Mutations at the interface between a nanobody and a bacterial glutaredoxin

The target was a bacterial glutaredoxin: MKDNYIYCSDTCPFCQRAYQLLEKRGVSFKKRHVKTQNDWDEVAEKTNRNTVPQIFINGTHIGGFDDLVAADQSGKLSKILNG

The starting nanobody, numbered sequentially like the target, was: QVQLVESGGGLVQAGGSLRLSCAASGNISRILIMGWYRQTPGSQRELVATIDYRDPDEAGNTNYVDSVKGRFTISGDNAKNTVYLQMSSLKPEDTAVYYCNLRMLDYDRHGEAPYWGQGTQVTVSS

The two are predicted to dock like this:
């Protein structure tokens, strides 16, 4: 079972762009909405970051939106998905 | 850098009123949500009220926790990056530290981040 998820927020347009990129690549994923301070603390603990989106593919932390775009453009995302 | 400054807290008798203010300053980009949270010792911060500014042509959509509906009113002044909490019919249970919260876009990191004020004490005596 592949564990793909995004820490995200309904208010963030970069989260929407991350969803669109993954959907265009045919990737299924779960949204982990960040609403409470506990949610933000979890993001910090798992990623050492304080922003959303934060993307995980096959259990690997890809990073934020810019990291996802870079991984897609370099072919790294395709390798992670197919490996 | 972003700074949130709260004011308006203090001691008030039950049934009384207070108005909290929070002004955001510094590198203010697109504000998505401003709001108020409160915390008692030993508990997590809990939501009190928010105002959602995602629609730029509107005054903002408000949301309240059930325990304050009809007693508290959140409002904002977008020109001043300021949010207010009018608290009426205060109860001893409303005693807490009240924190201003800002959720704002970070265009450099292409993401959203939270910011918090230092908190202001509200004490409601019986």
């Amino acid at each position: 079972m592949k564990d793909n998820y995004i820490y995200c927020s309904d208010t963030c347009p970069f989260c929407q762009r991350a969803y669109q990129l993954l959907e265009k690549r045919g990737v299924s994923f779960k949204k982990r909405h960040v609403k409470t301070q506990n949610d933000w603390d979890e993001v910090a603990e798992k990623t050492n970051r304080n922003t959303v989106p934060q993307i995980f593919i096959n259990g690997t932390h890809i990073g934020g939106f810019d990291d996802l775009v870079a991984a897609d453009q370099s072919g790294k995302l395709s390798k992670i998905l197919n490996g | 850098q972003v700074q949130l400054v709260e004011s308006g807290g203090g001691l008030v008798q039950a049934g009384g009123s207070l108005r909290l203010s929070c002004a955001a300053s510094g590198n203010i980009s697109r504000i998505l949500i401003m709001g108020w949270y409160r915390q008692t010792p030993g508990s997590q911060r809990e939501l009190v009220a928010t105002i959602d500014y995602r629609d730029p042509d509107e005054a903002g959509n408000t949301n309240y926790v059930d325990s304050v509906k009809g007693r508290f009113t959140i409002s904002g002044d977008n020109a001043k990056n300021t949010v207010y909490l009018q608290m009426s019919s205060l109860k001893p249970e409303d005693t807490a530290v009240y924190y201003c919260n800002l959720r704002m876009l970070d265009y450099d990191r292409h993401g959203e981040a939270p910011y918090w004020g230092q908190g202001t004490q509200v004490t409601v005596s019986s």

All structures and outcomes described here were computed, and none rests on a measured affinity.

The first design changed the starting nanobody, the initial template, from L to D at position 105, a CDR3 residue that lay against target P13. The modelled interface deteriorated sharply, and no reliable binding mode emerged. A carboxylate is probably a poor partner for the nonpolar proline ring.

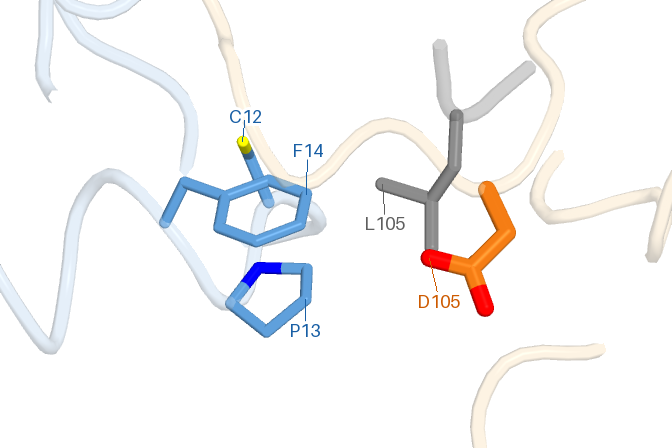
L to D at position 105, overlaid on the template pose near target C12, P13 and F14, with the old side chain gray, the new one orange and target residues blue. Only one of the repeated predictions is pictured each time, with dashes for its possible hydrogen bonds; only those that persist from model to model count as bonds in the text.

The second design combined L to I at position 32 in CDR1 with H to M at position 110 in CDR3. L32 had grazed target T11, while H110 had contacted target F14, F65 and D66 and hydrogen-bonded to the last. Predicted affinity hardly moved, and the template was kept. I32 rested on T11, and M110 retained the packing without the hydrogen bond, suggesting that this bond was dispensable.

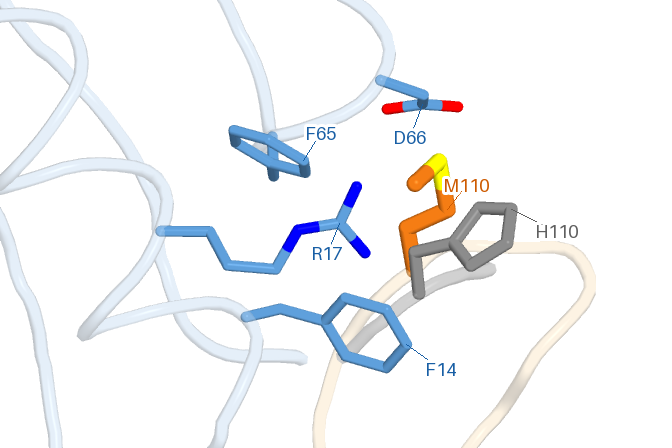
H to M at position 110, with target F14, R17, F65 and D66.

Next came R to Y at position 54 in CDR2, where arginine touched target T11, and H to T at position 110, beside target F14, F65 and D66. The pair was predicted to be severely damaging, leaving the complex uncertain. Threonine may have been too short for the aromatic patch, although either mutation could have been responsible.

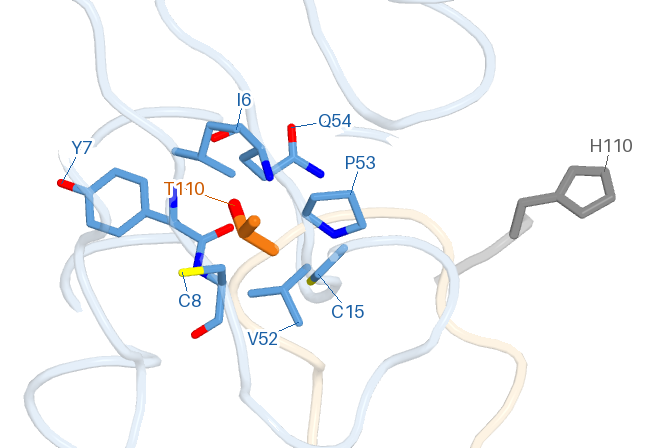
H to T at position 110, overlaid on the template pose, with target residues including C15, V52 and P53.

H to F at position 110 was then paired with E to M at position 112. Histidine occupied the same aromatic patch, while E112 hydrogen-bonded to target S9, touched C12 and paired its backbone with that of V52. The modelled interface improved, and this design became the template. F110 contacted target F14 and D66, and M112 kept the backbone bond while packing on C12 and V52. Binder D52 and R103 also gained contacts. Nonpolar side chains plausibly suited this largely hydrophobic surface, though their separate contributions were unresolved.

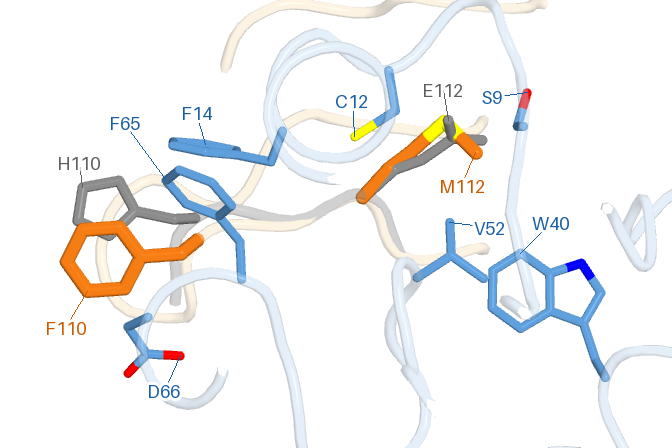
H to F at position 110 and E to M at position 112, with target residues including C12, F14, V52 and D66.

The following design carried P to K at position 56, a CDR2 site without persistent target contact, and P to R at position 114, where the CDR3 proline rested on target W40. Predicted affinity fell steeply, and the nanobody could not be placed reliably. Losing a proline can loosen a loop, but the cause could not be assigned to either mutation.

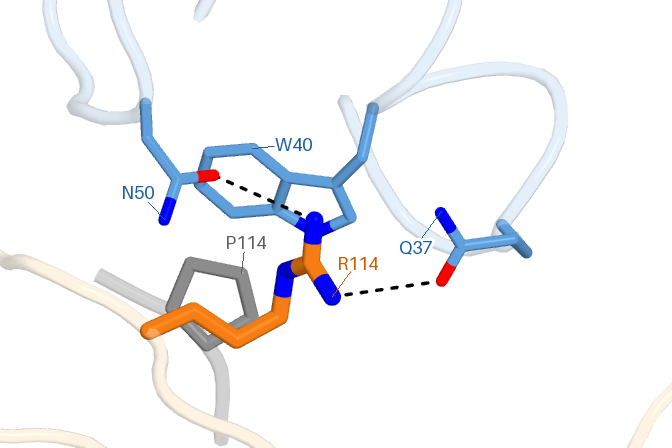
P to R at position 114, with target Q37, W40 and N50.

D to E at position 52 in CDR2 was tested with R to I at position 103 in CDR3. D52 had hydrogen-bonded to target T11, and R103 had lain against target K35, bonding to its backbone and that of V34. The combination was predicted to be advantageous and was carried forward. E52 still touched T11, I103 lightly met target W40, and binder M112 gained contact with target S9. Removing a positive charge beside K35 may have outweighed the lost hydrogen bonds, but neither mutation was tested alone.

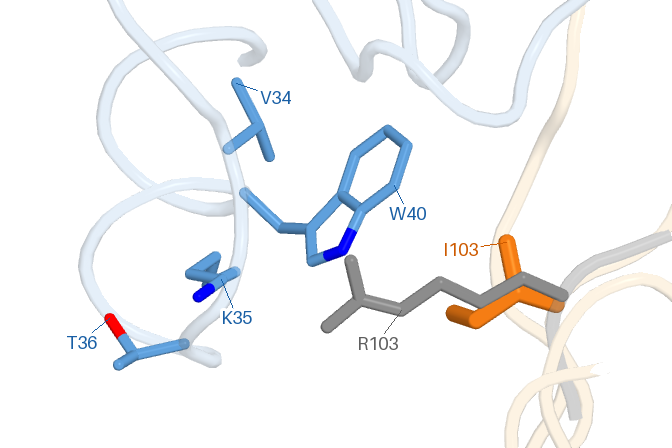
R to I at position 103, with target V34, K35, T36 and W40.

Another design introduced M to R at position 112 and A to Q at position 113. M112 now sat among target S9, C12, W40 and V52, and A113 brushed W40, N50 and T51. Binding was predicted to weaken greatly, with no dependable pose. Burying arginine among mostly nonpolar residues was a likely cost, and glutamine may have added crowding.

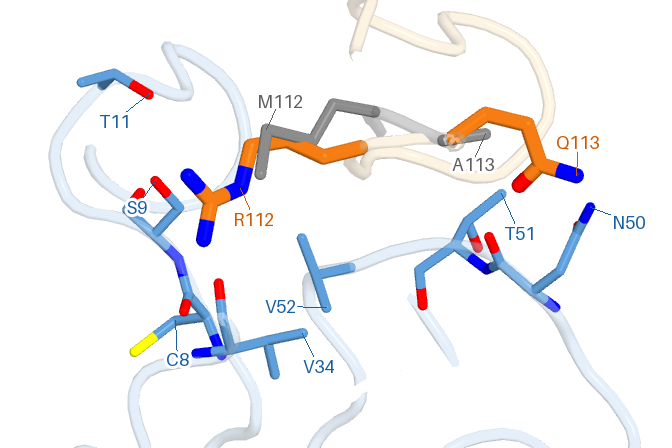
M to R at position 112 and A to Q at position 113, overlaid on the template pose near target S9, N50, T51 and V52.

R to W at position 109 replaced a CDR3 residue that hydrogen-bonded to target N50 and packed on T51. Predicted affinity fell. Tryptophan preserved the T51 contact but not the bond, and its rigid ring perhaps suited this polar loop less well than a flexible side chain.

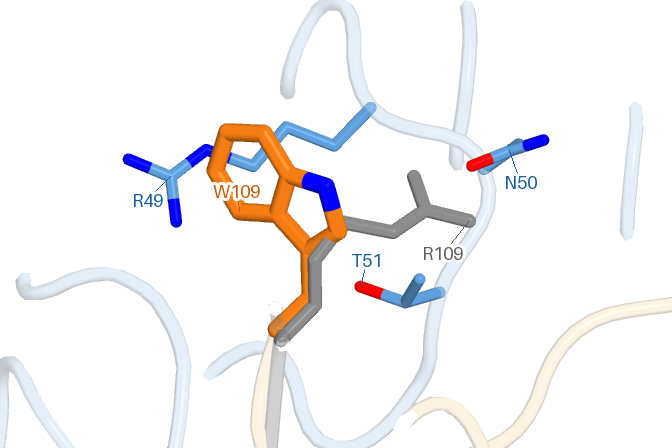
R to W at position 109, with target R49, N50 and T51.

G to P at position 111 altered a CDR3 residue that only skimmed target C12, F14, V52 and P53. The modelled interface deteriorated badly, and no convincing complex remained. Proline restricts the backbone and may have distorted the loop between binder F110 and M112.

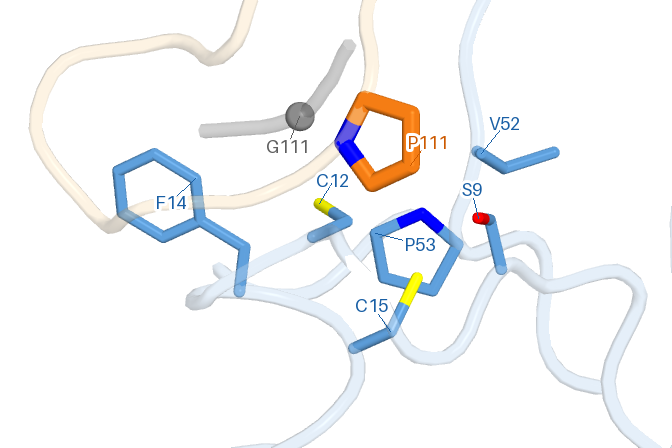
G to P at position 111, overlaid on the template pose near target C12, F14, V52 and P53.

The same lightly contacting glycine was next mutated from G to V at position 111. This was predicted to be tolerated, without displacing the template. Valine packed on target T51, while binder R109 lost its contacts with N50 and T51, and binder E52 left T11. Gains and losses apparently balanced.

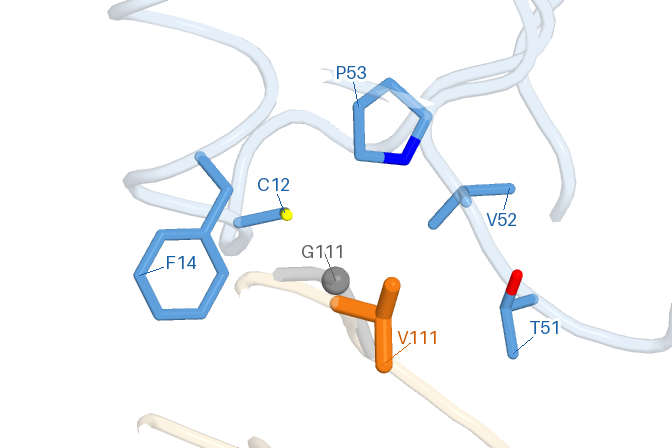
G to V at position 111, with target C12, F14, T51, V52 and P53.

L to F at position 105 was combined with P to V at position 114. Leucine had covered target P13 and F14, and proline had touched W40. Together they were predicted to weaken binding. F105 retained only P13, while V114 kept W40 and hydrogen-bonded through its backbone to target N50. Binder M112 lost contact with W40, and E52 with T11, so poorer packing may have outweighed the new bonding.

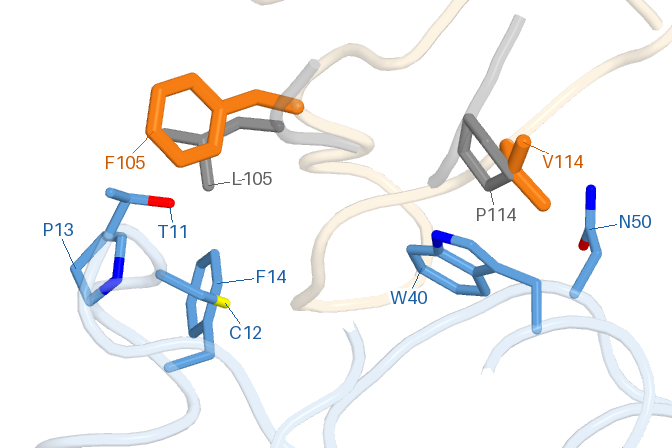
L to F at position 105 and P to V at position 114, with target residues including P13, F14, W40 and N50.

G to W at position 111 and M to W at position 112 replaced neighbours that both faced target C12 and V52, the glycine only loosely. A large fall in predicted affinity followed, with no credible placement of the nanobody. Adjacent indole rings probably exceeded the available space.

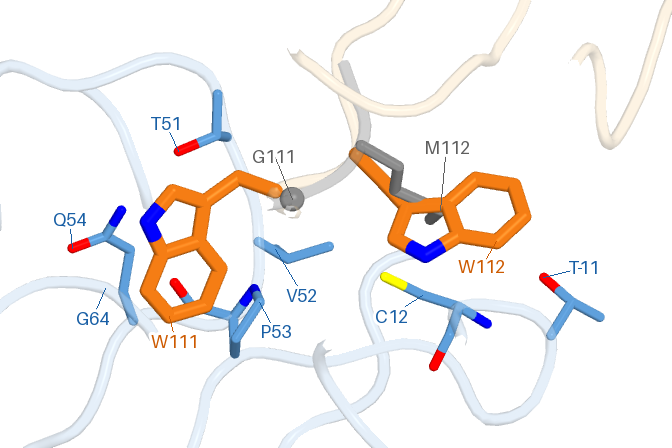
G to W at position 111 and M to W at position 112, overlaid on the template pose near target C12, T51, V52 and P53.

L to R at position 105 exchanged the leucine on target P13 and F14 for a positive side chain. The mutation was predicted to be highly damaging and gave no trustworthy pose. Since aspartate had fared similarly, this patch appeared to disfavor charge of either sign.

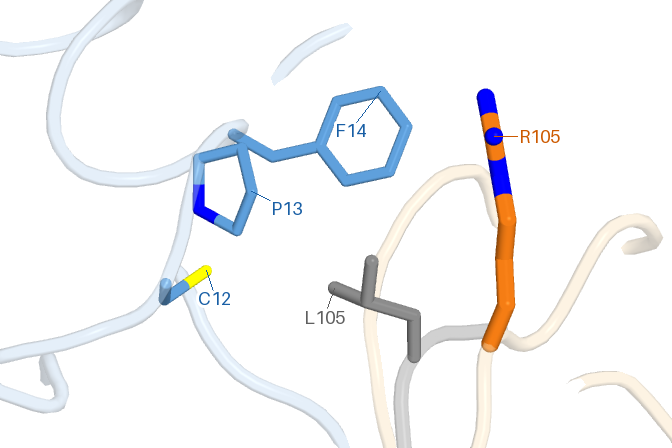
L to R at position 105, with target C12, P13 and F14.

F to H at position 110 was then joined by M to V at position 112. F110 had packed on target F14, F65 and D66, and M112 on S9, C12, W40 and V52. The modelled interface deteriorated greatly. Histidine kept the packing and restored the D66 hydrogen bond, but valine packed only on C12, although its backbone bond to V52 survived. Binder Y107 also lost target F14, while L32 gained T11. The short valine likely underfilled its site, though its effect was not isolated.

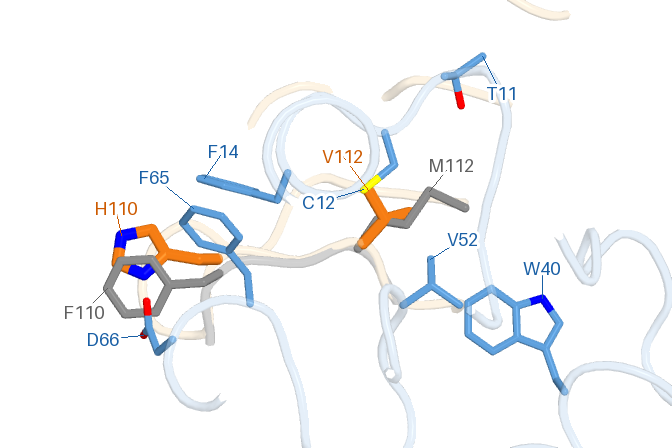
F to H at position 110 and M to V at position 112, with target residues including C12, F14, W40, V52 and D66.

A further design paired L to W at position 105, on target P13 and F14, with M to A at position 112, amid S9, C12, W40 and V52. Predicted affinity dropped sharply, and the binding mode became uncertain. Tryptophan may have crowded one site while alanine left the other empty.

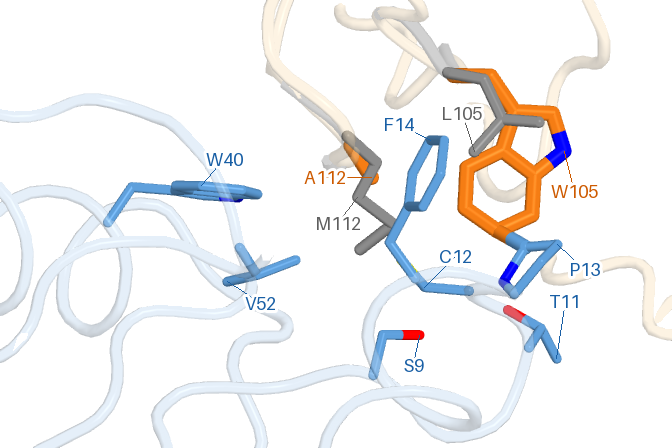
L to W at position 105 and M to A at position 112, with target residues including C12, P13, F14, W40 and V52.

P to R at position 114 was then made alone, replacing the proline against target W40. Predicted affinity rose markedly, and the design became the template. Arginine kept the W40 packing, formed a salt bridge with target D41 and hydrogen-bonded to the side chain and backbone of Q37. Its own backbone, now with a free amide, bonded to target N50. Binder Y37 and N101 also gained bonds to target Q37, although L105 lost F14 and E52 lost T11. The long side chain apparently suited both the aromatic ring and the acid beyond it. Its earlier poor showing may have reflected the accompanying lysine at position 56, or the older template with D52 and R103.

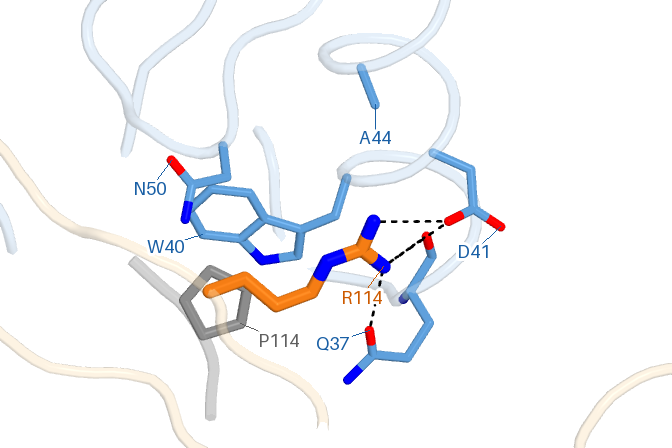
P to R at position 114, with target Q37, W40, D41, A44 and N50.

R to V at position 114 replaced this residue linking target Q37, W40, D41 and N50. Binding was predicted to weaken. Valine preserved the W40 packing and backbone bonding to N50, but the salt bridge disappeared, as did the bonds to target Q37 from this position and from binder Y37 and N101. Arginine's advantage therefore seemed to depend substantially on its charged tip.

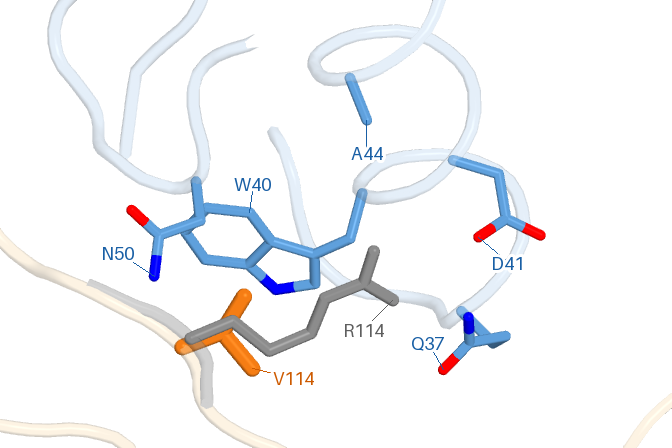
R to V at position 114, with target Q37, W40, D41, A44 and N50.

G to V at position 111 was revisited in the R114 template, where glycine still skimmed target C12, F14, V52 and P53. Predicted affinity was essentially unchanged, and glycine was retained. Valine again took up target T51 while binder R109 lost T51 and N50, and R114 rearranged its bonding to N50. The exchange again appeared even.

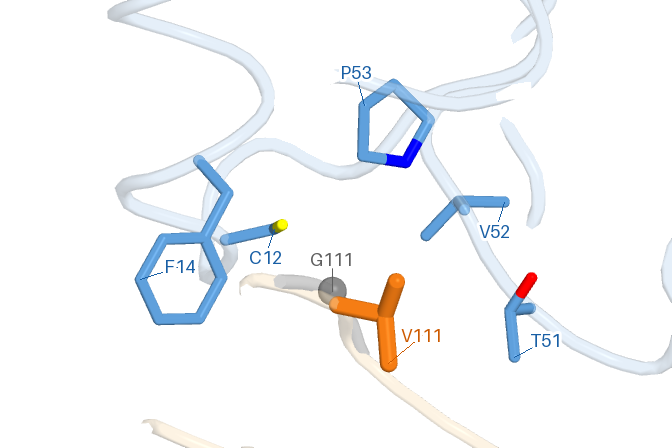
G to V at position 111 in the R114 template, with target C12, F14, T51, V52 and P53.

The best design, with a confidently modelled interface and much higher predicted affinity than the start, carried binder E52, I103, F110, M112 and R114: QVQLVESGGGLVQAGGSLRLSCAASGNISRILIMGWYRQTPGSQRELVATIEYRDPDEAGNTNYVDSVKGRFTISGDNAKNTVYLQMSSLKPEDTAVYYCNLIMLDYDRFGMARYWGQGTQVTVSS

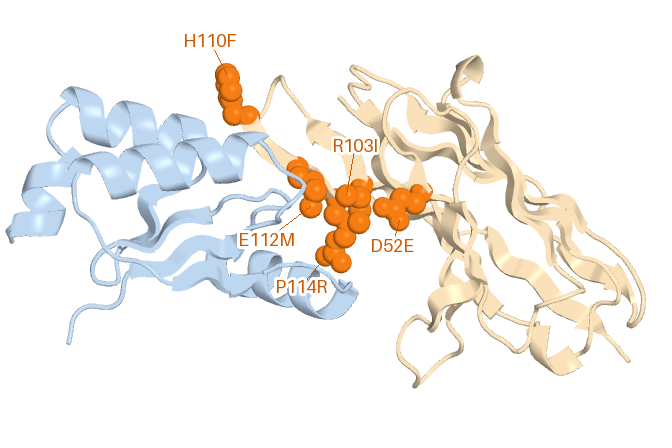
The final complex, with the target pale blue, the binder pale orange and side chains that differ from the start as orange spheres.

Overall, the predictions favored a CDR3 that presented nonpolar side chains to the target: leucine at 105 against P13, phenylalanine at 110 against F14 and F65, and a long, flexible methionine at 112 among S9, C12, W40 and V52, with its backbone bonded to V52. Binder Y107 and I103 added packing on target F14 and W40, respectively. At the polar margins, the models preferred arginine at 109 beside target N50 and, most clearly, arginine at 114, spanning W40 to reach D41 and Q37. Position 111 accepted glycine or valine. The predictions argued against charge at 105, proline at 111 and tryptophan at 109 and, from paired mutations only, against aromatic residues at 105 and short, very bulky or positive side chains at 112.